Designing a minibinder against a Shewanella LysR regulator

How can a small protein hold on to a surface where charged side chains, aromatic rings and exposed backbone lie side by side? Any polar group it covers gives up water and needs a new partner, while nonpolar groups call for a close fit. This is the problem posed by a site on a LysR family transcriptional regulator from Shewanella.

The target sequence, which may be one domain of the protein: MNHSDLKIIQRCDLNLLLSLAVLIEEQSVSKSAERLDISQPAMSQNLKKLRNLFDEALFIKHGQGIKATEKALALLPNLLEWLEMSSRLILQKTFDPKEVYGVIRIAFVDSKTSEIVPRILEMVMEAAPNVELEFLHQPKDMFAMLESGEIDLCAGGKVSPPANIYGRNITREKYCIVSSLEHPINQLVNPSLEEIFSFDTAEYSSSSAAETQVNQLVQTHNLTRKISFSSSSMLVLRNGLLAGKHIAFLSDTIVHNTEWKNKLAFIHHEDMPTIESALYWHARVHKDPLIQWFKDYCLSLTDSIRLNPNPSS

The starting binder: MKIYAALAIGKKGKKIIEIPVDLDNLDDDLDWSPGNPEDYLEQVVKKYFAKKGLKYYLLDYEEIA

Predicted starting complex, target first:
């Protein structure tokens, strides 16, 4: 707040500006006084003070009432804006998730389901019992769906988002080679990229960022690979891998899933990509207390998983 | 890489800090939108003063390098 603005405000009884707005709208001293629950002599005194403050007539006689001058009418848009801002300051409410009704729509790839969904449900049912959760698969057009409100939050690969999208980094995940326990790749000691890419590949098509980087690795080394099985469903992919005919390139966080831990083999390779993920939302919900409260929980949850990825499963 | 002079104010008065900002390597703990870089800079200032146990409001900033 600068010194000149303070001096200007100190010269003014701000309640006079309330009287000015009402006088312009009502064009009647008596109706304006009634509307503000003050005496007609008090309103007439306020009108005199307003004339002195602005060094203008502001109103002229018109029949049994008054008519605002063009100069007074020109003030009204700013007076109404000032009133709205002032009332917001006075009526400011605290957020309580227990009292809120609404729907939160969050999208992500299903590889995170077993760790994320139970924790989110447990927290929301306790902390925000009147809120409905909708879990969605990550869409190809996620930024358009965030803008339209078909989803509120989306986890996806780290990219430069559009101007009206906010993002927050959540994880950095190293990828590994996954196969059945009996797959021939498990007979190899420290397999080369040439050996790895000689095997039939099962593609997890929901993880397009990782598959793109694996393709770049193949091209950089002048190799080829065969994708003979593809699914956007982690359940289909896992069960397909158990047939022992394919390898897949998946995040090493999968090793923490109890359904995978003892049924599949995991091979780490230094050249496998690291994929960064972010949580995204649109500017339309950036000041929405419910969405921001839930977003903060999701961020704290991903931090907890990263620090202790398998706390006693 | 850009350097900003950020003017912040809190209960203990005004403070100016110089903030190096690399928009190609954002702070992983902060929210970012390309359409609102001012919000990111406010978060950087808040994070800096939170480490000092102080609450400040960003009043203004200016790119100085």
């Amino acid at each position: 707040m600068n010194h000149s603005d303070l001096k200007i405000i100190q010269r003014c009884d701000l309640n006079l500006l309330l009287s000015l707005a009402v006088l312009i709208e009502e064009q009647s001293v008596s109706k304006s006084a009634e509307r503000l629950d003050i005496s007609q002599p008090a309103m007439s005194q306020n009108l005199k003070k307003l004339r002195n403050l602005f060094d203008e007539a502001l109103f002229i006689k018109h029949g049994q009432g008054i008519k605002a001058t063009e100069k007074a009418l020109a003030l009204l848009p700013n007076l109404l804006e000032w009133l709205e801002m002032s009332s917001r300051l006075i009526l400011q409410k605290t957020f309580d998730p227990k009292e809120v009704y609404g729907v939160i729509r969050i999208a992500f790839v299903d590889s995170k389901t077993s760790e994320i969904v139970p924790r989110i449900l447990e927290m929301v049912m306790e902390a925000a019992p009147n809120v409905e959760l909708e879990f969605l698969h990550q869409p190809k057009d996620m930024f358009a769906m965030l803008e339209s409100g078909e989803i509120d939050l989306c986890a996806g690969g780290k990219v430069s988002p559009p101007a009206n999208i906010y993002g927050r980094n959540i994880t950095r995940e190293k990828y590994c080679i996954v196969s059945s326990l009996e797959h021939p790749i498990n007979q190899l000691v420290n397999p080369s990229l040439e050996e790895i890419f000689s095997f039939d590949t099962a593609e997890y098509s929901s993880s397009s960022a990782a598959e793109t980087q694996v393709n770049q690795l193949v091209q950089t080394h002048n190799l080829t690979r065969k994708i003979s099985f593809s699914s956007s469903s982690m359940l289909v992919l896992r069960n397909g891998l158990l047939a022992g005919k394919h390898i897949a390139f998946l995040s090493d966080t999968i090793v923490h899933n109890t359904e995978w831990k003892n049924k599949l083999a995991f091979i780490h390779h230094e050249d496998m990509p690291t994929i960064e993920s972010a949580l995204y939302w649109h500017a339309r919900v950036h000041k929405d207390p419910l969405i921001q409260w839930f977003k903060d929980y999701c961020l704290s949850l991903t931090d907890s998983i990263r620090l202790n990825p398998n706390p006693s499963s | 890489m850009k350097i900003y002079a950020a003017l912040a104010i809190g209960k203990k008065g005004k403070k100016i800090i110089e903030i190096p900002v690399d928009l190609d390597n954002l702070d992983d703990d902060l929210d970012w939108s390309p359409g609102n870089p001012e919000d990111y800079l406010e978060q950087v200032v808040k994070k800096y003063f939170a480490k000092k146990g102080l609450k400040y409001y960003l009043l203004d900033y200016e790119e100085i390098a």

All structures and outcomes here are a computer model's predictions, and none comes from an experiment. Residues numbered up to 65 belong to the binder, and every higher number named is the target's. At the start, the binder loop from D28 to N36 runs along the target's P161 to N169. Each variant is made from the best design so far and compared with it.

1. What does K14I/D28N do? K14, on the binder's second strand, has no lasting contact with the target, while D28 lies against the target's N169 and hydrogen bonds to it. The modelled interaction gets stronger, and both mutations are carried forward. N28 keeps the same contacts, and I14 makes no lasting ones. Elsewhere, binder L23 settles against K158 and V159 and hydrogen bonds through the backbone to K158, while D39 loses its hydrogen bond to H286. The new L23 contacts may explain the gain, but neither mutation can be credited alone.

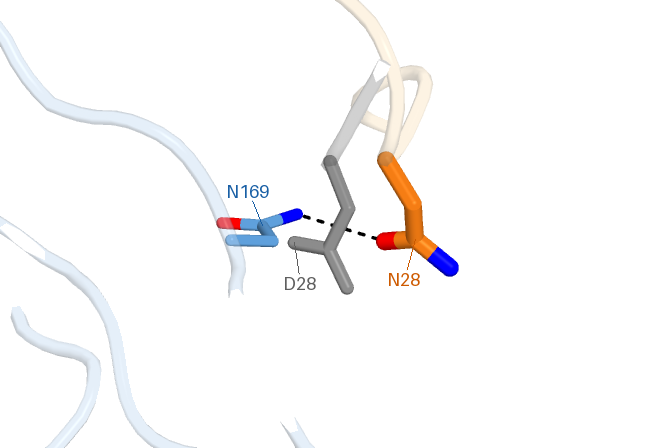
D28N beside the target's N169, with the old binder laid onto the new pose, the old side chain in gray, the new one in orange and target residues in blue. Only one of the repeated predictions is pictured each time, with dashes for its possible hydrogen bonds; only those that persist from model to model count as bonds in the text.

2. How does L26Q/Y57N fare? L26, in a loop, only grazes N169, and Y57, on the third strand, rests against P77, L80 and E81 of a target helix. This variant is less likely to bind, by the model. Neither new residue keeps a steady hold on the target, and L23 loses its contacts with K158 and V159. A small, polar asparagine probably cannot cover the helix as a tyrosine ring does, though L26Q may share the blame.

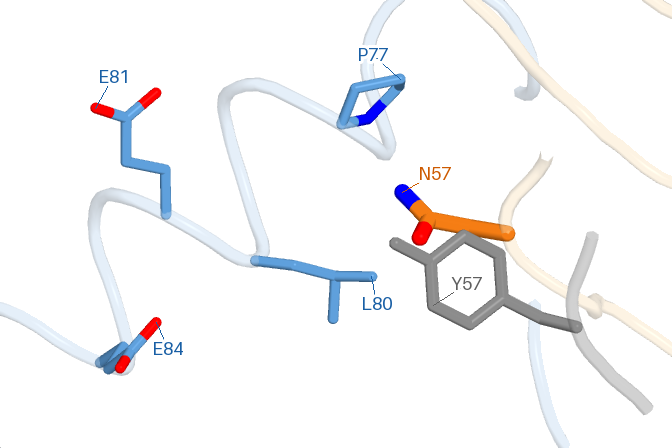
Y57N with the target's P77, L80, E81 and E84.

3. What follows from L30W? L30 sits in the binder's interface loop and makes a backbone hydrogen bond to R168. The predicted effect is strongly negative, and the model cannot place the binder with confidence. With no reliable contacts to read, one can only infer that the loop's shape depends on how leucine fits, and that the bulky indole disturbs it.

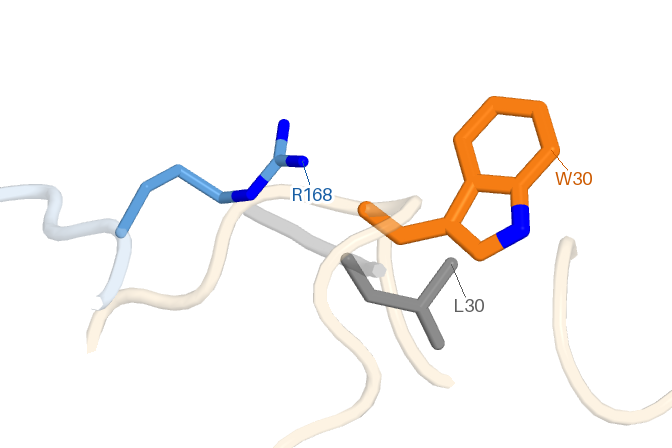
L30W with the target's R168.

4. What about G10R/L23W? G10, on the first strand, brushes P77. L23 lies against the target loop at K158, V159 and S160, with a backbone hydrogen bond to K158. Binding becomes far less likely, by the model, and no dependable arrangement of the complex emerges. Both mutations add bulk near the target, so crowding is plausible, but either could be responsible.

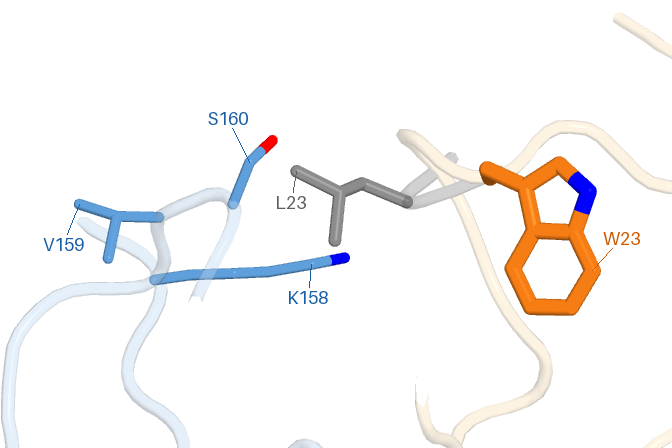
L23W with the target's K158, V159 and S160.

5. Does L30I/N36Q change the picture? L30 has its backbone hydrogen bond to R168, and N36, further along the loop, hydrogen bonds to Y166. The modelled interaction gets much weaker, leaving the binder's position uncertain. Isoleucine branches closer to the backbone than leucine, and glutamine reaches further than asparagine. Either could upset the loop's geometry, and this variant does not separate them.

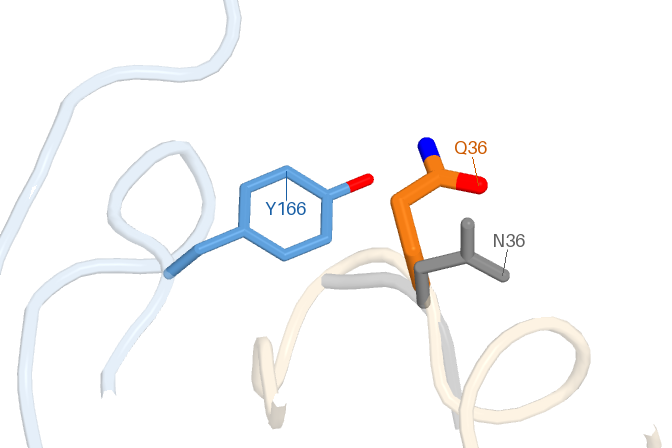
N36Q with the target's Y166.

6. What happens with I9V alone? I9, on the first strand, nestles against L76 and P77 of the target helix. The predicted effect is about neutral, so I9 stays. Valine, shorter by one carbon, no longer touches the target consistently, which suggests that this small hydrophobic contact contributes little.

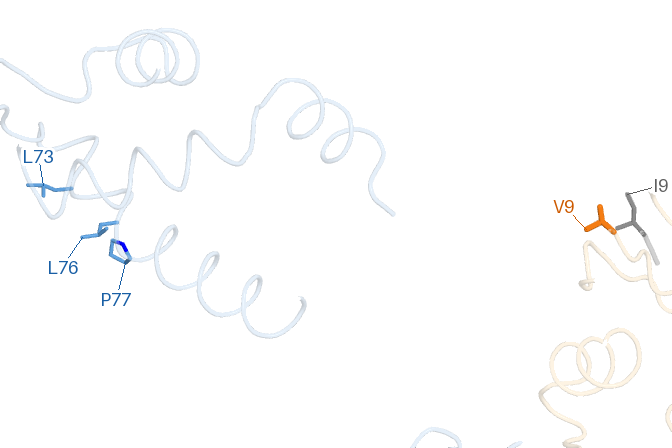
I9V with the target's L73, L76 and P77.

7. How does the binder respond to D31P/P34I? D31 forms salt bridges with R168 and K295 and leans on W281, while P34 meets the target's P161. By the model, this variant is far less likely to bind, and it yields no trustworthy pose. Proline at 31 removes a negative charge and a backbone NH, and isoleucine at 34 frees a backbone that proline restrains. Lost charge pairing, a reshaped loop or both could account for the result.

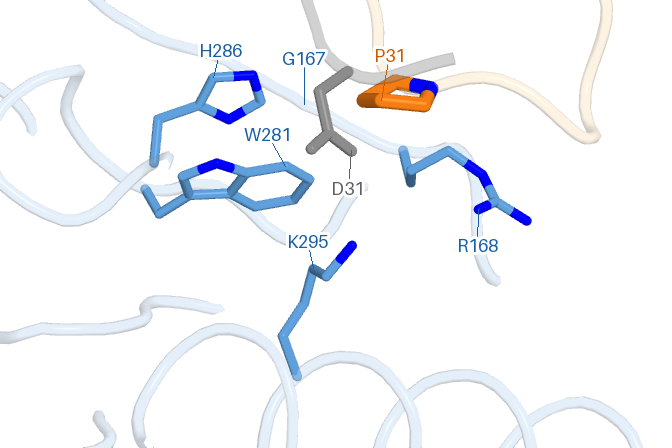
D31P with the target's G167, R168, W281, H286 and K295.

8. What comes of D39Y? D39, on the binder's first helix, now makes only glancing contact with Y166 and H286. The predicted effect is positive, and the mutation joins the best design so far. Y39 lies against both target rings. A broad aromatic side chain probably covers this patch better than a short carboxylate that prefers water, and here the gain belongs to a single mutation.

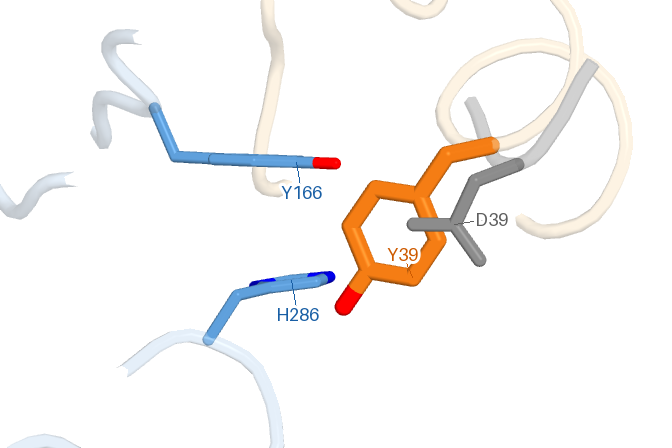
D39Y with the target's Y166 and H286.

9. Where does N28D/D31E lead? N28 touches and hydrogen bonds to N169, and D31 pairs with R168 and K295 beside W281. The model finds this variant more likely to bind, so both mutations are kept. D28, the starting residue again, holds N169 and adds a backbone hydrogen bond to R168. E31 lies against R168, W281 and K295, and keeps the salt bridge to K295 but not the one to R168. There are apparent costs: binder D29 and L30 lose their backbone hydrogen bonds to R168, W32 loses a hydrogen bond to N169, and E31 and D29 sit near the like charges of D296 and D303, respectively. Glutamate's extra methylene may give a snugger fit, though the two mutations are not separated here.

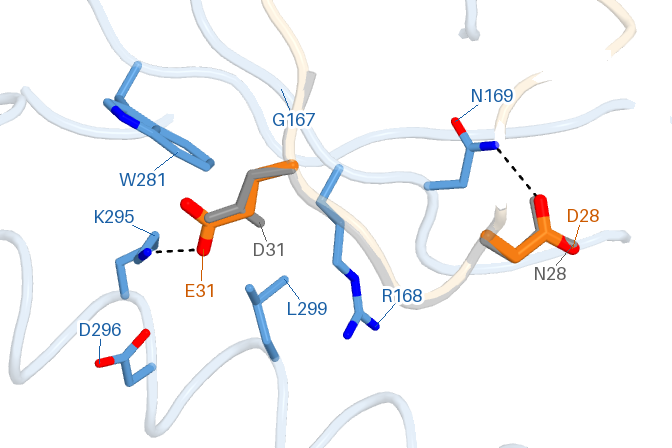
D31E and N28D with the target's G167, R168, N169, W281, K295, D296 and L299.

10. What is the effect of I9V/E31D? I9 contacts L76 and P77, and E31 lies along R168, W281 and K295, forming a salt bridge with the lysine. The modelled interaction weakens sharply. V9 still reaches L76. D31 pairs with R168 and K295 and touches W281, and the earlier hydrogen bonds of D29, L30 and W32 return. Since I9V alone makes little difference in variant 6, E31D is the likelier cause. Glutamate's length seems to matter, but the contacts do not explain so large a drop.

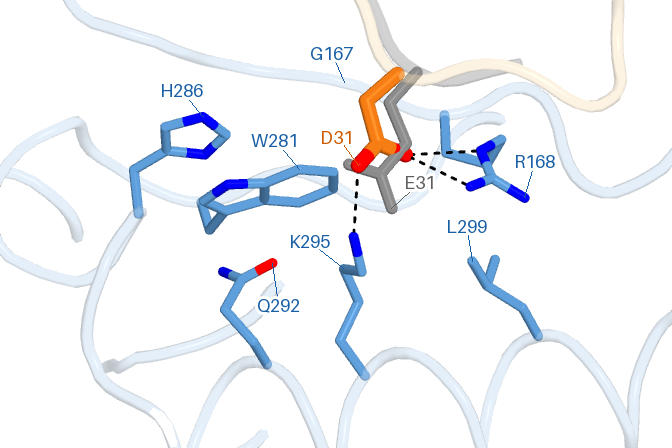
E31D with the target's G167, R168, W281, H286, Q292, K295 and L299.

11. What does G35Q/K46H bring? G35 makes a backbone-to-backbone hydrogen bond with A163, and K46, on the first helix, forms a salt bridge with E84. Here the predicted effect is negative. Q35 touches A163 without that hydrogen bond, and H46 has no lasting partner on the target. Glycine may allow a backbone shape that glutamine resists, and histidine is shorter than lysine and mostly uncharged. Either loss could matter.

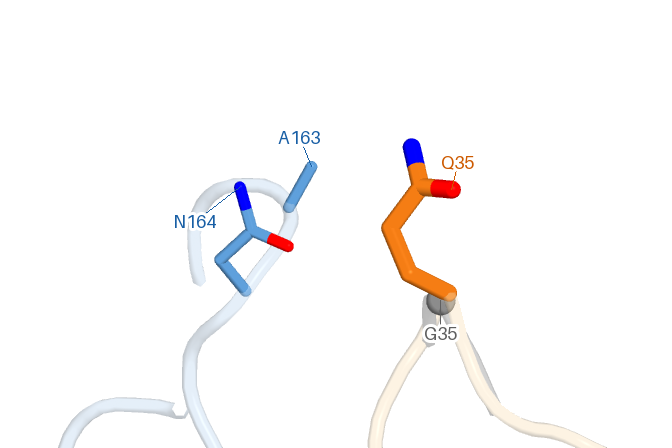
G35Q with the target's A163 and N164.

12. And D28N/S33N? D28 hydrogen bonds to N169 and, through the backbone, to R168. S33 hydrogen bonds to the backbone of A163 and I165 while resting on Y166. The modelled interaction gets weaker. N28 keeps N169 but drops the R168 bond, and N33 keeps the A163 bond and the Y166 contact but merely touches I165. Binder W32 gains contact with A278 yet loses a hydrogen bond to G167, and N36 no longer lies against Y166. D28N is also part of the favorable variant 1, so suspicion leans toward S33N, whose larger side chain may displace the loop, though neither is tested alone.

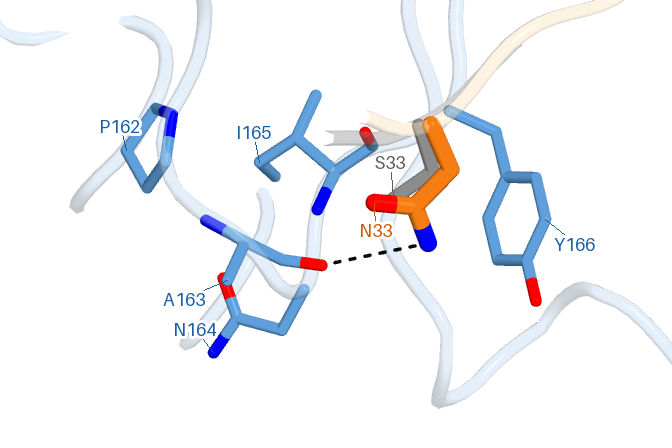
S33N with the target's P162, A163, N164, I165 and Y166.

13. What does K46R do by itself? K46 reaches from the binder's helix to form a salt bridge with E84. The modelled interaction is essentially unchanged, and lysine is retained. R46 makes the same salt bridge, so either long, positive side chain appears to serve.

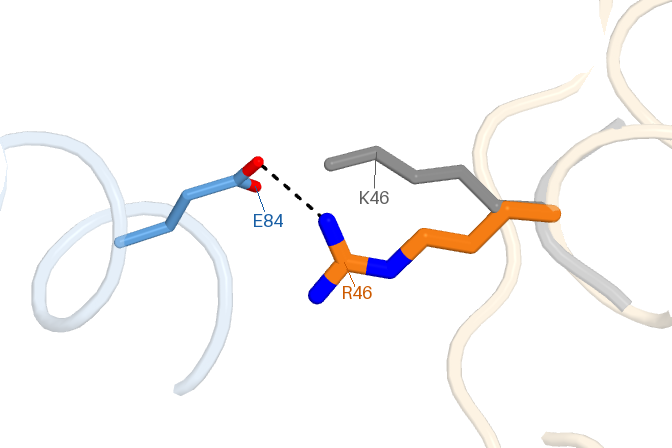
K46R with the target's E84.

14. How does G10S/E31L turn out? G10 skims P77, and E31 fits against R168, W281 and K295, pairing with the lysine's charge. This variant is much less likely to bind, by the model. S10 still only skims P77, and L31 touches R168 and W281 but loses K295. Binder K11 and D29 gain salt bridges with E81 and R168, respectively, and W32 gains a hydrogen bond to N169. However, W32 loses a hydrogen bond to G167, N36 no longer lies against Y166, and K55 loses its salt bridge with E81. Together with variant 10, this suggests that position 31 needs both length and negative charge, although G10S may also contribute.

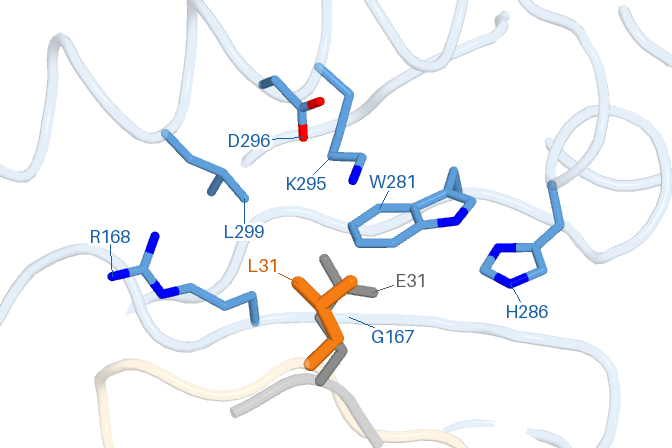
E31L with the target's G167, R168, W281, H286, K295, D296 and L299.

The best design overall is variant 9, which differs from the start by K14I/D31E/D39Y. The model is confident of its interface and finds it far more likely to bind than the starting design.

Its sequence: MKIYAALAIGKKGIKIIEIPVDLDNLDDDLEWSPGNPEYYLEQVVKKYFAKKGLKYYLLDYEEIA

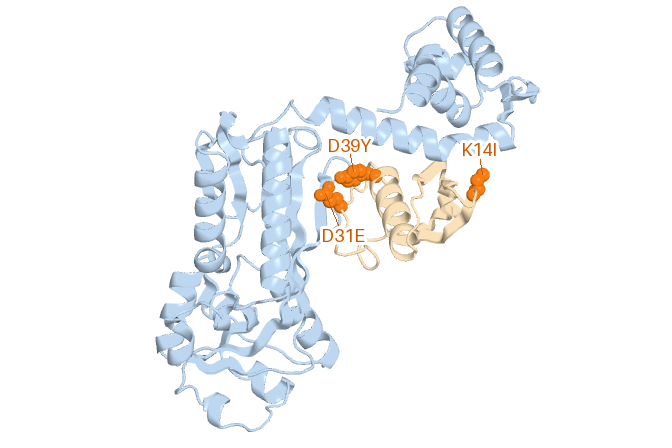
The whole final complex, with the target in pale blue, the binder in pale orange and the side chains that differ from the start as orange spheres.

What does this target want from a binder? The predictions favor a loop that follows the target's backbone closely, with W32 hydrogen bonded to G167 and lying against P161, R168 and Y280, a small hydroxyl at 33 reaching A163 and I165, and glycine at 35 paired with A163. D28, P34 and N36 support this loop, and leucine at 23 meets K158 to S160. Among side chains, the predictions favor glutamate at 31 for R168, W281 and K295, and tyrosine at 39 for Y166 and H286. Along the target helix, they favor tyrosine at 57 and lysine or arginine at 46 opposite E84, while position 9 seems to accept isoleucine or valine.

The clearest thing to avoid is tryptophan at 30. Shortening E31 or removing its charge also looks costly, as do added bulk at 10, 23, 33 or 35 and the loss of the ring at 57, though these warnings all come from paired mutations.